Nanobody substitutions against a GIN domain-containing protein

The target is a putative auto-transporter adhesin head GIN domain-containing protein from Sphingomonadales.

Target sequence: MLRNFARALAGVAVMGLATSLAGCDGGNISFNGKKGVPLADLDLSGAAPTGIALLGPDNVRITRGDKLAITVEGEGADKLRFALSEGQLGITREDWKLGQSTRAATVNVTLPALSEVVLAGSGNLTTDQLGGSDAKITVAGSGVVEARAIDAQKLGIDVVGSGKLRAAGKARELKMTVAGSGDAEMDGLTVDDVKVDVAGSGNARFASIGHVNANIMGSGEVRVFGRATCKVSAMGSGKLVCENGVTPNSDKDTAGAADASEDADGQ

Starting nanobody, with each chain numbered sequentially: QLQLVESGGGLVQAGGSLRLSCTASGSVDNMGWFRQGPGKEREFVAYIIIRFPTIYYADSVKGRFTISRDNAKNTLYLQMNSLKSEDTAVYYCAAKNWRYDGRLVWGKGTRVTVSS

Computed backbone of the complex, before any changes:
């Protein structure tokens, strides 16, 4: 019943605060301790955000521009809620719950720089930029993120659930997790050094001529284009495919330790 | 070095309930539960992105399992209701902190056996 109270209790964004956190579904979500407001009530007087989070089934299109600009279109756009806090723009839908809604609105966002995108839910997020010294992409749920022009030093990627990431550009370092049955289709992403974890049946593809270290638990596949040096630790039927072949990861914690006890591992 | 300790596993009758916990020794960005049944590969169960407390469940457990977190205790819970024999598995907690290595860190697991 105390919707605002429950949102305050979800203050996991406030470091060091003791909170009572129940599970999180949609609805009247507080974002970084701020309640979402209609676009007309959003305070735009501060610095442009460098992160965008879409929580729900709607669509977000992000383009590079000199200033922050937000427009909305489509049926149900009046149900959209926005929060700006700590360099992040949160976008959600009033009273949204997972598995609800059949009519998506579209939010067009223009901003000077973007270093983080989060898609949580079944929506779609497209950006023509993503970069900086520490860039991050999260796809959580069944939705789709497309990042067309990545230019980052460090790039962190999480694909959790059954969603999809399409990405292209360049990064020096990639640290990636694919957990569940989702995919990272990044044939046009060139990376110097990669650490990738796959847990489940999901897949990843990218280009590299540097070093690739993969840990695969399950049946998922990682495919590398280019002549990278590749190492793998695999438990299950999944594999790492590289043009120069693949050597076992000599990390004792992944290969040798996994067979240390039949009872403990069930393997 | 991040360490994870699971507890709460045991033997339970079909249709029963069990609550697992996982305590992290330090700060984490993402946490989740995975499981490995007899003769099966490790599979995703539930995952939370702590900064955006959005929780994702595998289809096989939706509506029956609930993940929750106590920030003060740095602990992730998995409440398992309406348990079925196919839920029999070793349940593993996993977590990552992007500031460290960015790799998933795994607990040793806790065994859940669902008897018919």
């Amino acid at each position: 019943m105390l919707r605002n109270f429950a949102r305050a209790l979800a203050g996991v964004a406030v470091m060091g605060l003791a909170t009572s956190l129940a599970g999180c579904d949609g609805g009247n979500i507080s974002f970084n301790g701020k309640k979402g407001v209609p676009l007309a009530d959003l305070d735009l007087s501060g610095a442009a955000p460098t992160g965008i989070a879409l929580l729900g089934p709607d669509n977000v299109r992000i383009t590079r521009g000199d200033k922050l600009a937000i427009t909305v279109e489509g049926e149900g756009a009046d149900k959209l809620r926005f929060a700006l806090s700590e360099g992040q723009l949160g976008i959600t839908r009033e009273d949204w719950k997972l598995g609800q809604s059949t009519r998506a609105a579209t939010v067009n966002v223009t901003l000077p720089a973007l270093s983080e995108v989060v898609l949580a839910g079944s929506g779609n997020l497209t950006t023509d930029q993503l970069g900086g010294s520490d860039a991050k992409i999260t796809v959580a749920g069944s939705g789709v993120v497309e990042a067309r022009a990545i230019d980052a030093q460090k790039l962190g990627i999480d694909v959790v659930g059954s969603g999809k990431l399409r990405a292209a550009g360049k990064a020096r370092e990639l640290k990636m997790t694919v957990a569940g049955s989702g995919d990272a289709e990044m044939d046009g992403l060139t990376v110097d050094d990669v650490k990738v974890d796959v847990a489940g049946s999901g897949n990843a593809r990218f280009a590299s001529i540097g070093h690739v270290n993969a840990n695969i638990m399950g049946s998922g596949e990682v495919r590398v284009f280019g002549r990278a040096t590749c190492k793998v630790s695999a438990m299950g039927s999944g594999k790492l495919v590289c043009e120069n072949g693949v050597t076992p990861n000599s990390d004792k914690d992944t290969a040798g330790a996994a067979d240390a006890s039949e009872d403990a591992d069930g393997q | 070095q991040l360490q994870l300790v699971e507890s709460g596993g045991g033997l339970v009758q079909a249709g029963g309930s069990l609550r697992l916990s996982c305590t992290a020794s330090g700060s984490v960005d993402n946490m989740g539960w995975f499981r490995q049944g007899p003769g099966k590969e490790r599979e995703f169960v539930a995952y939370i992105i702590i900064r955006f407390p959005t929780i994702y469940y595998a289809d096989s457990v939706k509506g029956r399992f609930t993940i929750s977190r106590d920030n003060a205790k740095n602990t992730l819970y998995l409440q398992m209701n309406s348990l079925k024999s196919e839920d029999t598995a070793v349940y593993y907690c996993a977590a990552k902190n992007w500031r460290y290595d960015g790799r998933l860190v795994w607990g040793k697991g806790t065994r859940v056996t669902v008897s018919s």

All structures and binding outcomes here are computed predictions rather than measurements.

1. Binder P53 rests against target V12. Does P53L gain or lose affinity relative to the starting design? Neither, by the prediction, so the start remains the running best. The leucine finds no steady partner, which suggests that the V12 contact contributes little.

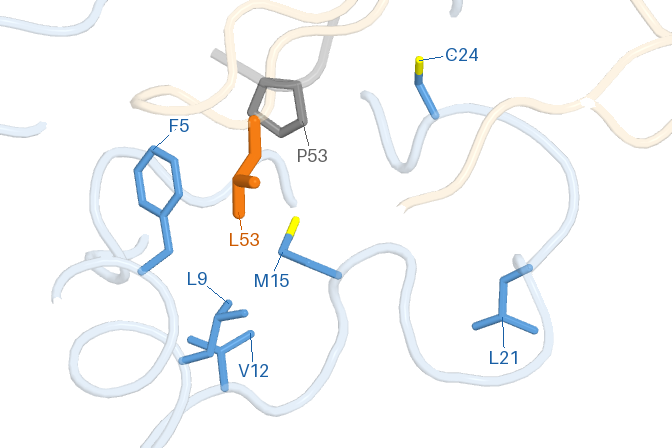
P53L, with the old side chain gray, the new one orange, and target residues including V12, M15 and L21 blue. Each close-up shows one of several predicted models, with close polar atoms joined by dashes; the text counts only contacts that most of the models share.

2. Does P53T, which puts a small polar residue in place of that proline beside target V12, strengthen or weaken the complex? It is predicted to do neither, and proline stays. Threonine also makes no lasting contact, so polarity seems to matter little here.

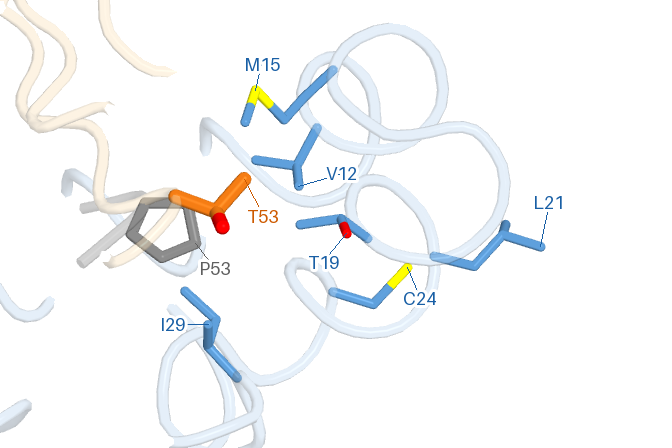
P53T with target V12, T19 and L21.

3. Is P53A, which trims the same neighbor of target V12 to a methyl group, deleterious to binding? No, it is modelled as neutral and is not kept. Alanine touches target L21 instead, apparently trading one dispensable hydrophobic contact for another.

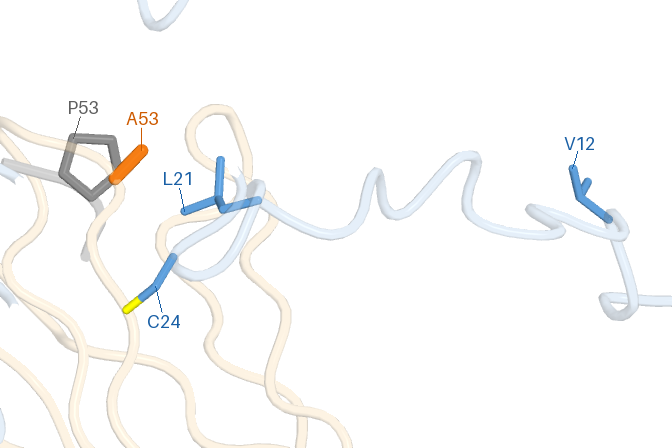
P53A with target V12, L21 and C24.

4. Binder K96 forms a salt bridge with target D158 and a hydrogen bond to target T177. Is K96N worth making? Probably not; binding is predicted to fall, and lysine stays. Asparagine only grazes D158. Shorter and uncharged, it likely cannot replace either of lysine's interactions.

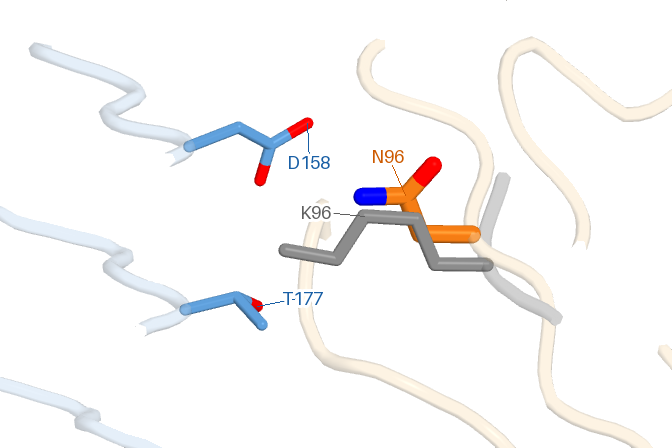
K96N with target D158 and T177.

5. Binder T54 lies against target A120. Does T54I gain or lose affinity? It gains predicted affinity and becomes the running best. Isoleucine reaches both target A120 and A140, and its larger, nonpolar side chain plausibly suits these alanines better than threonine does. The pose also shifts, letting binder R103 hydrogen-bond to target N215, so the benefit may not be wholly local.

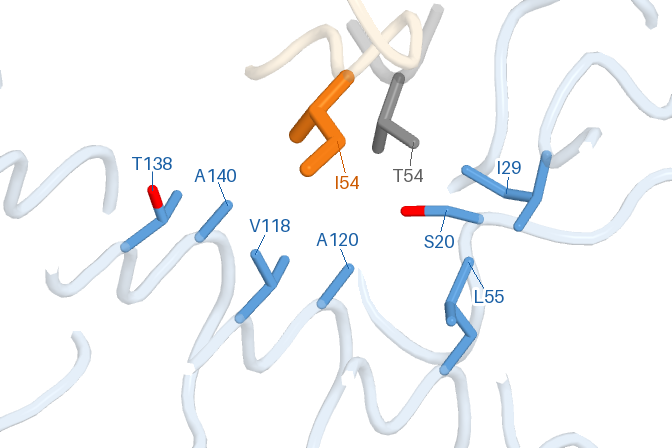
T54I with target V118, A120, T138 and A140.

6. Binder F52 touches target V118, binder I55 touches target V12, and binder Y100 brushes target K175. Do F52Y, I55H and Y100D together strengthen or weaken the complex? They are predicted to strengthen it, and all are carried forward. Y52 sits against target F31 and V118 and hydrogen-bonds to target Q88, while H55 and D100 only skim target C24 and K175, respectively. The new hydrogen bond may help, as may an acid near a lysine, but this trial cannot separate their effects.

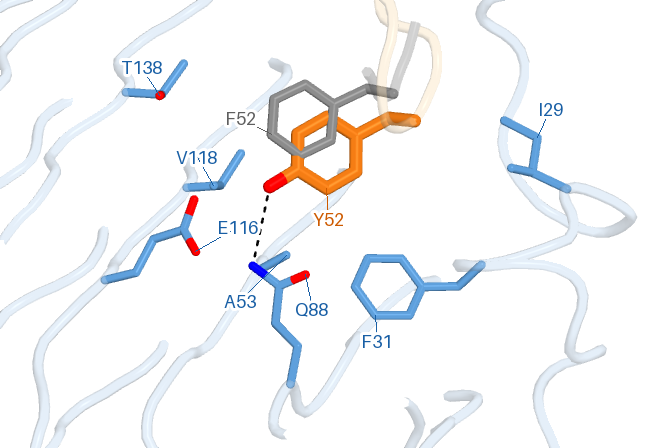
F52Y with target F31, Q88 and V118.

7. Binder L104 lies against target T177 and D197, with a backbone hydrogen bond to D197. Is L104K deleterious? Yes, severely so in the prediction, and leucine stays. Lysine touches the same residues but loses the backbone bond and forms no salt bridge with D197. Binder R103 also loses its hydrogen bonds to target V196 and N213, suggesting that the loop no longer seats properly.

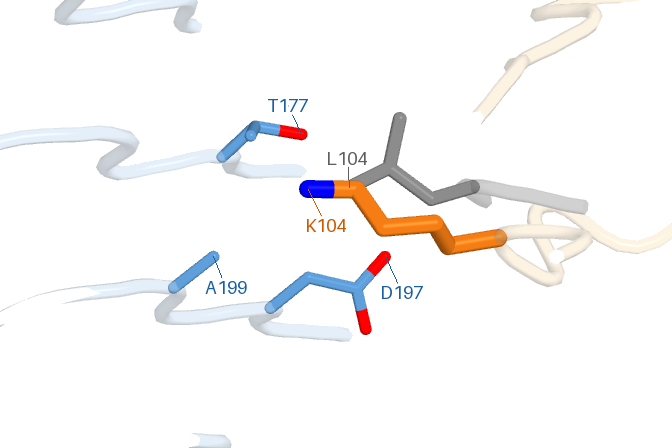
L104K with target T177, D197 and A199.

8. Binder R103 contacts target K195, D197 and N215, forms a salt bridge with D197, and hydrogen-bonds to target N213 and the backbone of target V196. Is R103K worth making? Probably not; predicted binding falls sharply, so arginine stays. Lysine leaves this network and pairs with target D253. Charge alone seems insufficient: arginine's broad guanidinium group can donate hydrogen bonds across a span that lysine cannot cover.

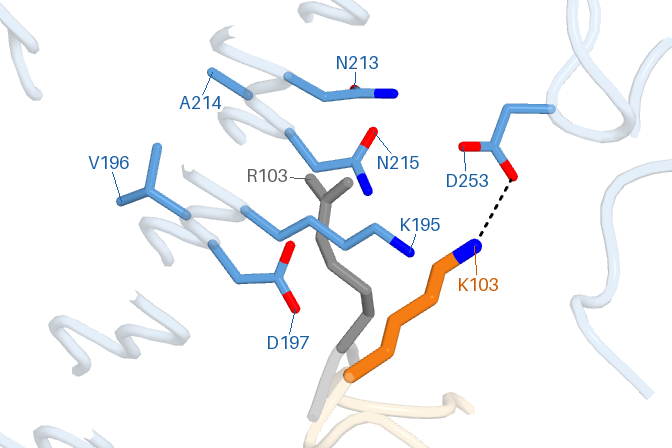
R103K with target V196, D197, N213 and D253.

9. Binder G102 makes only glancing contact with target K175, T177 and D197. Does G102D gain or lose affinity? It loses a great deal of predicted affinity and is dropped. Aspartate rests against K175, but binder R103 loses its bond to the target V196 backbone. Glycine's small size or backbone freedom probably helps its neighbors settle into place.

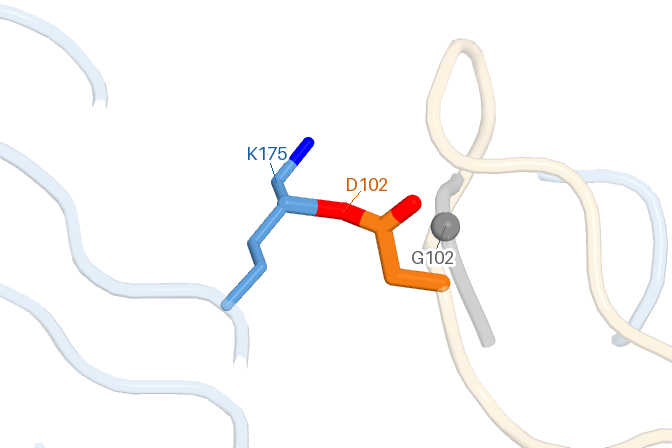
G102D with target K175.

10. Binder W98 covers target K136, G156, D158 and K175. Does W98K strengthen or weaken the complex? It greatly weakens the modelled complex, and tryptophan stays. Lysine holds no steady contact, and binder D101 and R103 lose interactions too. A flexible cation is likely a poor replacement for a broad ring on a patch already flanked by lysines.

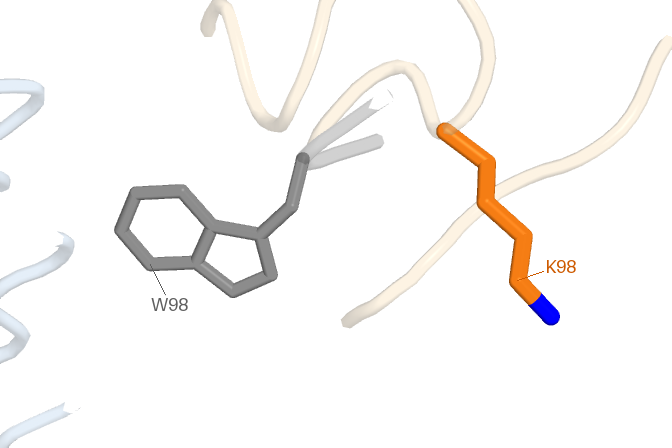
W98K, with the old binder laid onto the new pose and no target residue close enough to draw.

11. Binder D101 touches target K195 and forms a salt bridge with it. Is D101F deleterious? Yes, the computed loss is large, and aspartate stays. In a shifted pose, phenylalanine lies against target K154, L155, E173, L174 and K175. This new packing apparently cannot repay the lost charge pair and the disturbed contacts of binder F44, W98 and R103.

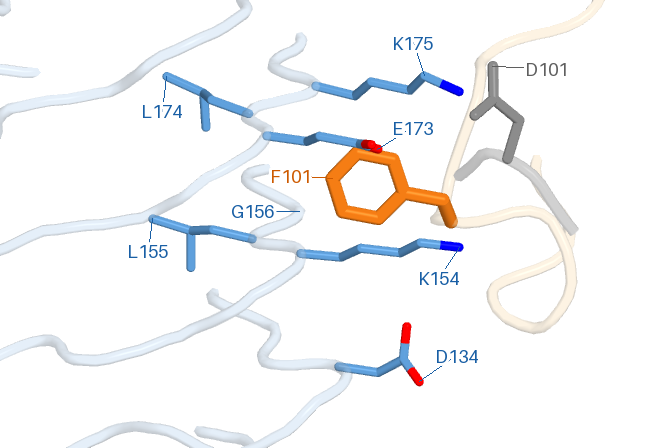
D101F, with the old binder laid onto the new pose and target K154, L155, E173, L174 and K175 shown.

12. Binder R51 forms a salt bridge with target E116, binder Y52 meets target F31, V118 and Q88, and binder R103 holds its network around target D197. Are R51L, Y52R and R103E worth making together? Probably not; binding is predicted to fall steeply, and none is kept. R52 takes over the E116 salt bridge, L51 just brushes target N32, and E103 has no stable partner. Repulsion between E103 and target D197 is a plausible cause, though losing the aromatic ring at binder position 52 may also count.

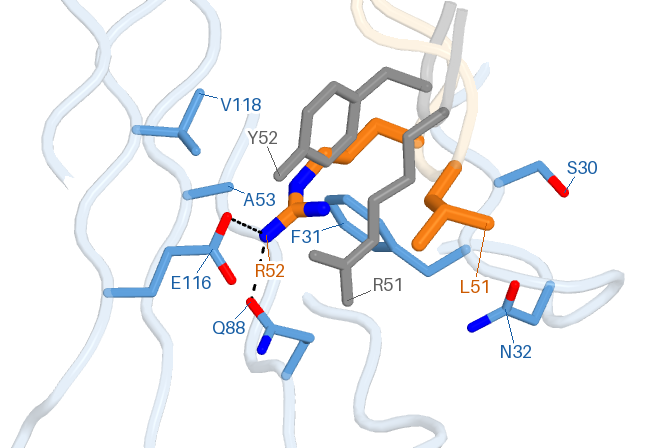
Y52R and R51L with target F31, N32, Q88, E116 and V118.

13. Binder Y56 lies over target G141, V160 and G161. Does Y56L gain or lose affinity? It is predicted to gain, and it joins the running best. Leucine settles against target A140 and V160, where a compact aliphatic side chain may fit better than a long, polar-tipped ring.

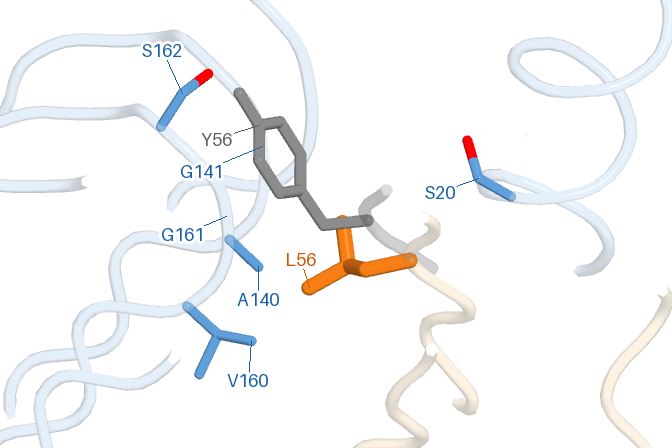
Y56L with target A140, G141, V160 and G161.

14. Binder Y52 now touches target F31 and V118 and hydrogen-bonds to target Q88 and E116. Does Y52F strengthen or weaken the complex? Neither effect is predicted, so tyrosine stays. Phenylalanine keeps the packing without the hydrogen bonds. The hydroxyl therefore seems dispensable here, which cautions against crediting it for the gain in trial 6.

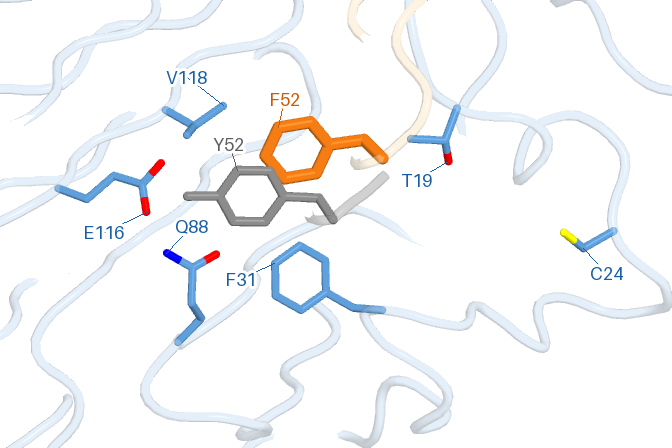
Y52F with target F31, Q88, E116 and V118.

15. Binder Y52 has those same contacts, binder L56 touches target A140 and V160, and binder L104 meets target T177 and D197. Is combining Y52F, L56M and L104V deleterious? Yes, strongly so in the prediction, and the set is dropped. F52 keeps only target V118 and M56 only A140. V104 preserves leucine's contacts, including the backbone bond, but binder D101 loses its salt bridge to target K195. Since Y52F alone is neutral, the cost probably comes from the other substitutions or from the combination.

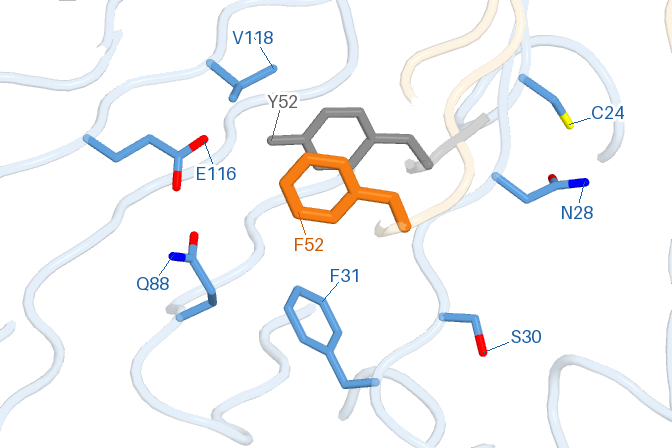
Y52F with target S30, F31, Q88 and V118.

16. Binder L104 sits against target T177 and D197, with its backbone bond to the latter. Is L104R worth making? Probably not; binding is expected to fall, and leucine stays. Arginine forms a salt bridge with target D158 and a hydrogen bond to T177, but leaves D197. As with lysine, losing the backbone bond may outweigh what the charge offers.

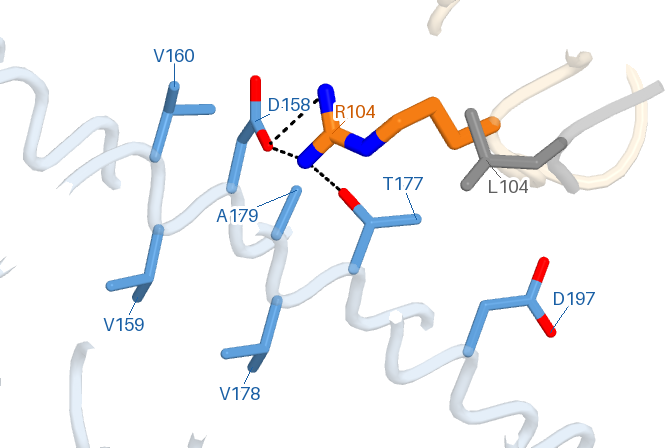
L104R with target D158, T177 and D197.

The best design overall comes from trial 13 and carries F52Y, T54I, I55H, Y56L and Y100D. It ranks far above the start in predicted binding, and its interface is modelled with confidence.

Final sequence: QLQLVESGGGLVQAGGSLRLSCTASGSVDNMGWFRQGPGKEREFVAYIIIRYPIHLYADSVKGRFTISRDNAKNTLYLQMNSLKSEDTAVYYCAAKNWRDDGRLVWGKGTRVTVSS

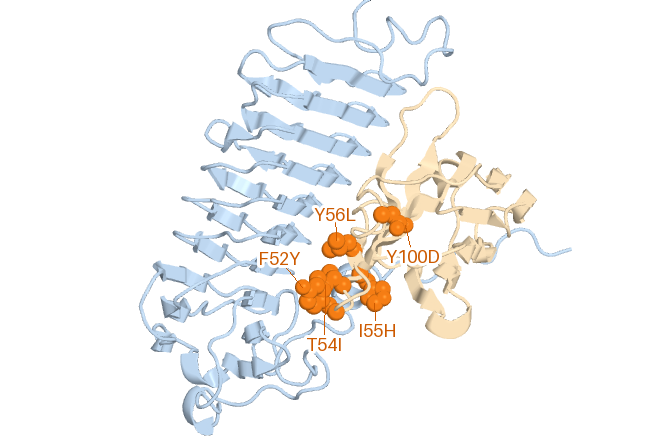
The final complex, with the target pale blue, the binder pale orange, and side chains that differ from the start as orange spheres.

The predictions favor a binder that preserves the loop from K96 to L104. It pairs K96 with target D158, lays the large ring of W98 between target K136 and K175, and pairs D101 with target K195. Glycine suits binder position 102, arginine at 103 bonds to target V196, D197 and N213, and leucine at 104 keeps a backbone bond to D197.

Elsewhere, the predictions favor aliphatic side chains at binder positions 54 and 56, facing target A120, A140 and V160. Either tyrosine or phenylalanine serves at binder position 52, and position 53 tolerates every residue tried. Binder F34, E41, R42, F44, Y47 and W106 also contact the target, but their preferences are untested.

The predictions argue against a positive charge at binder position 98 or 104, an acid at 102, lysine in place of R103, and removing the charge at 96 or 101. Every trial shifts the pose, so a new contact needs weighing against what the rest of the interface loses.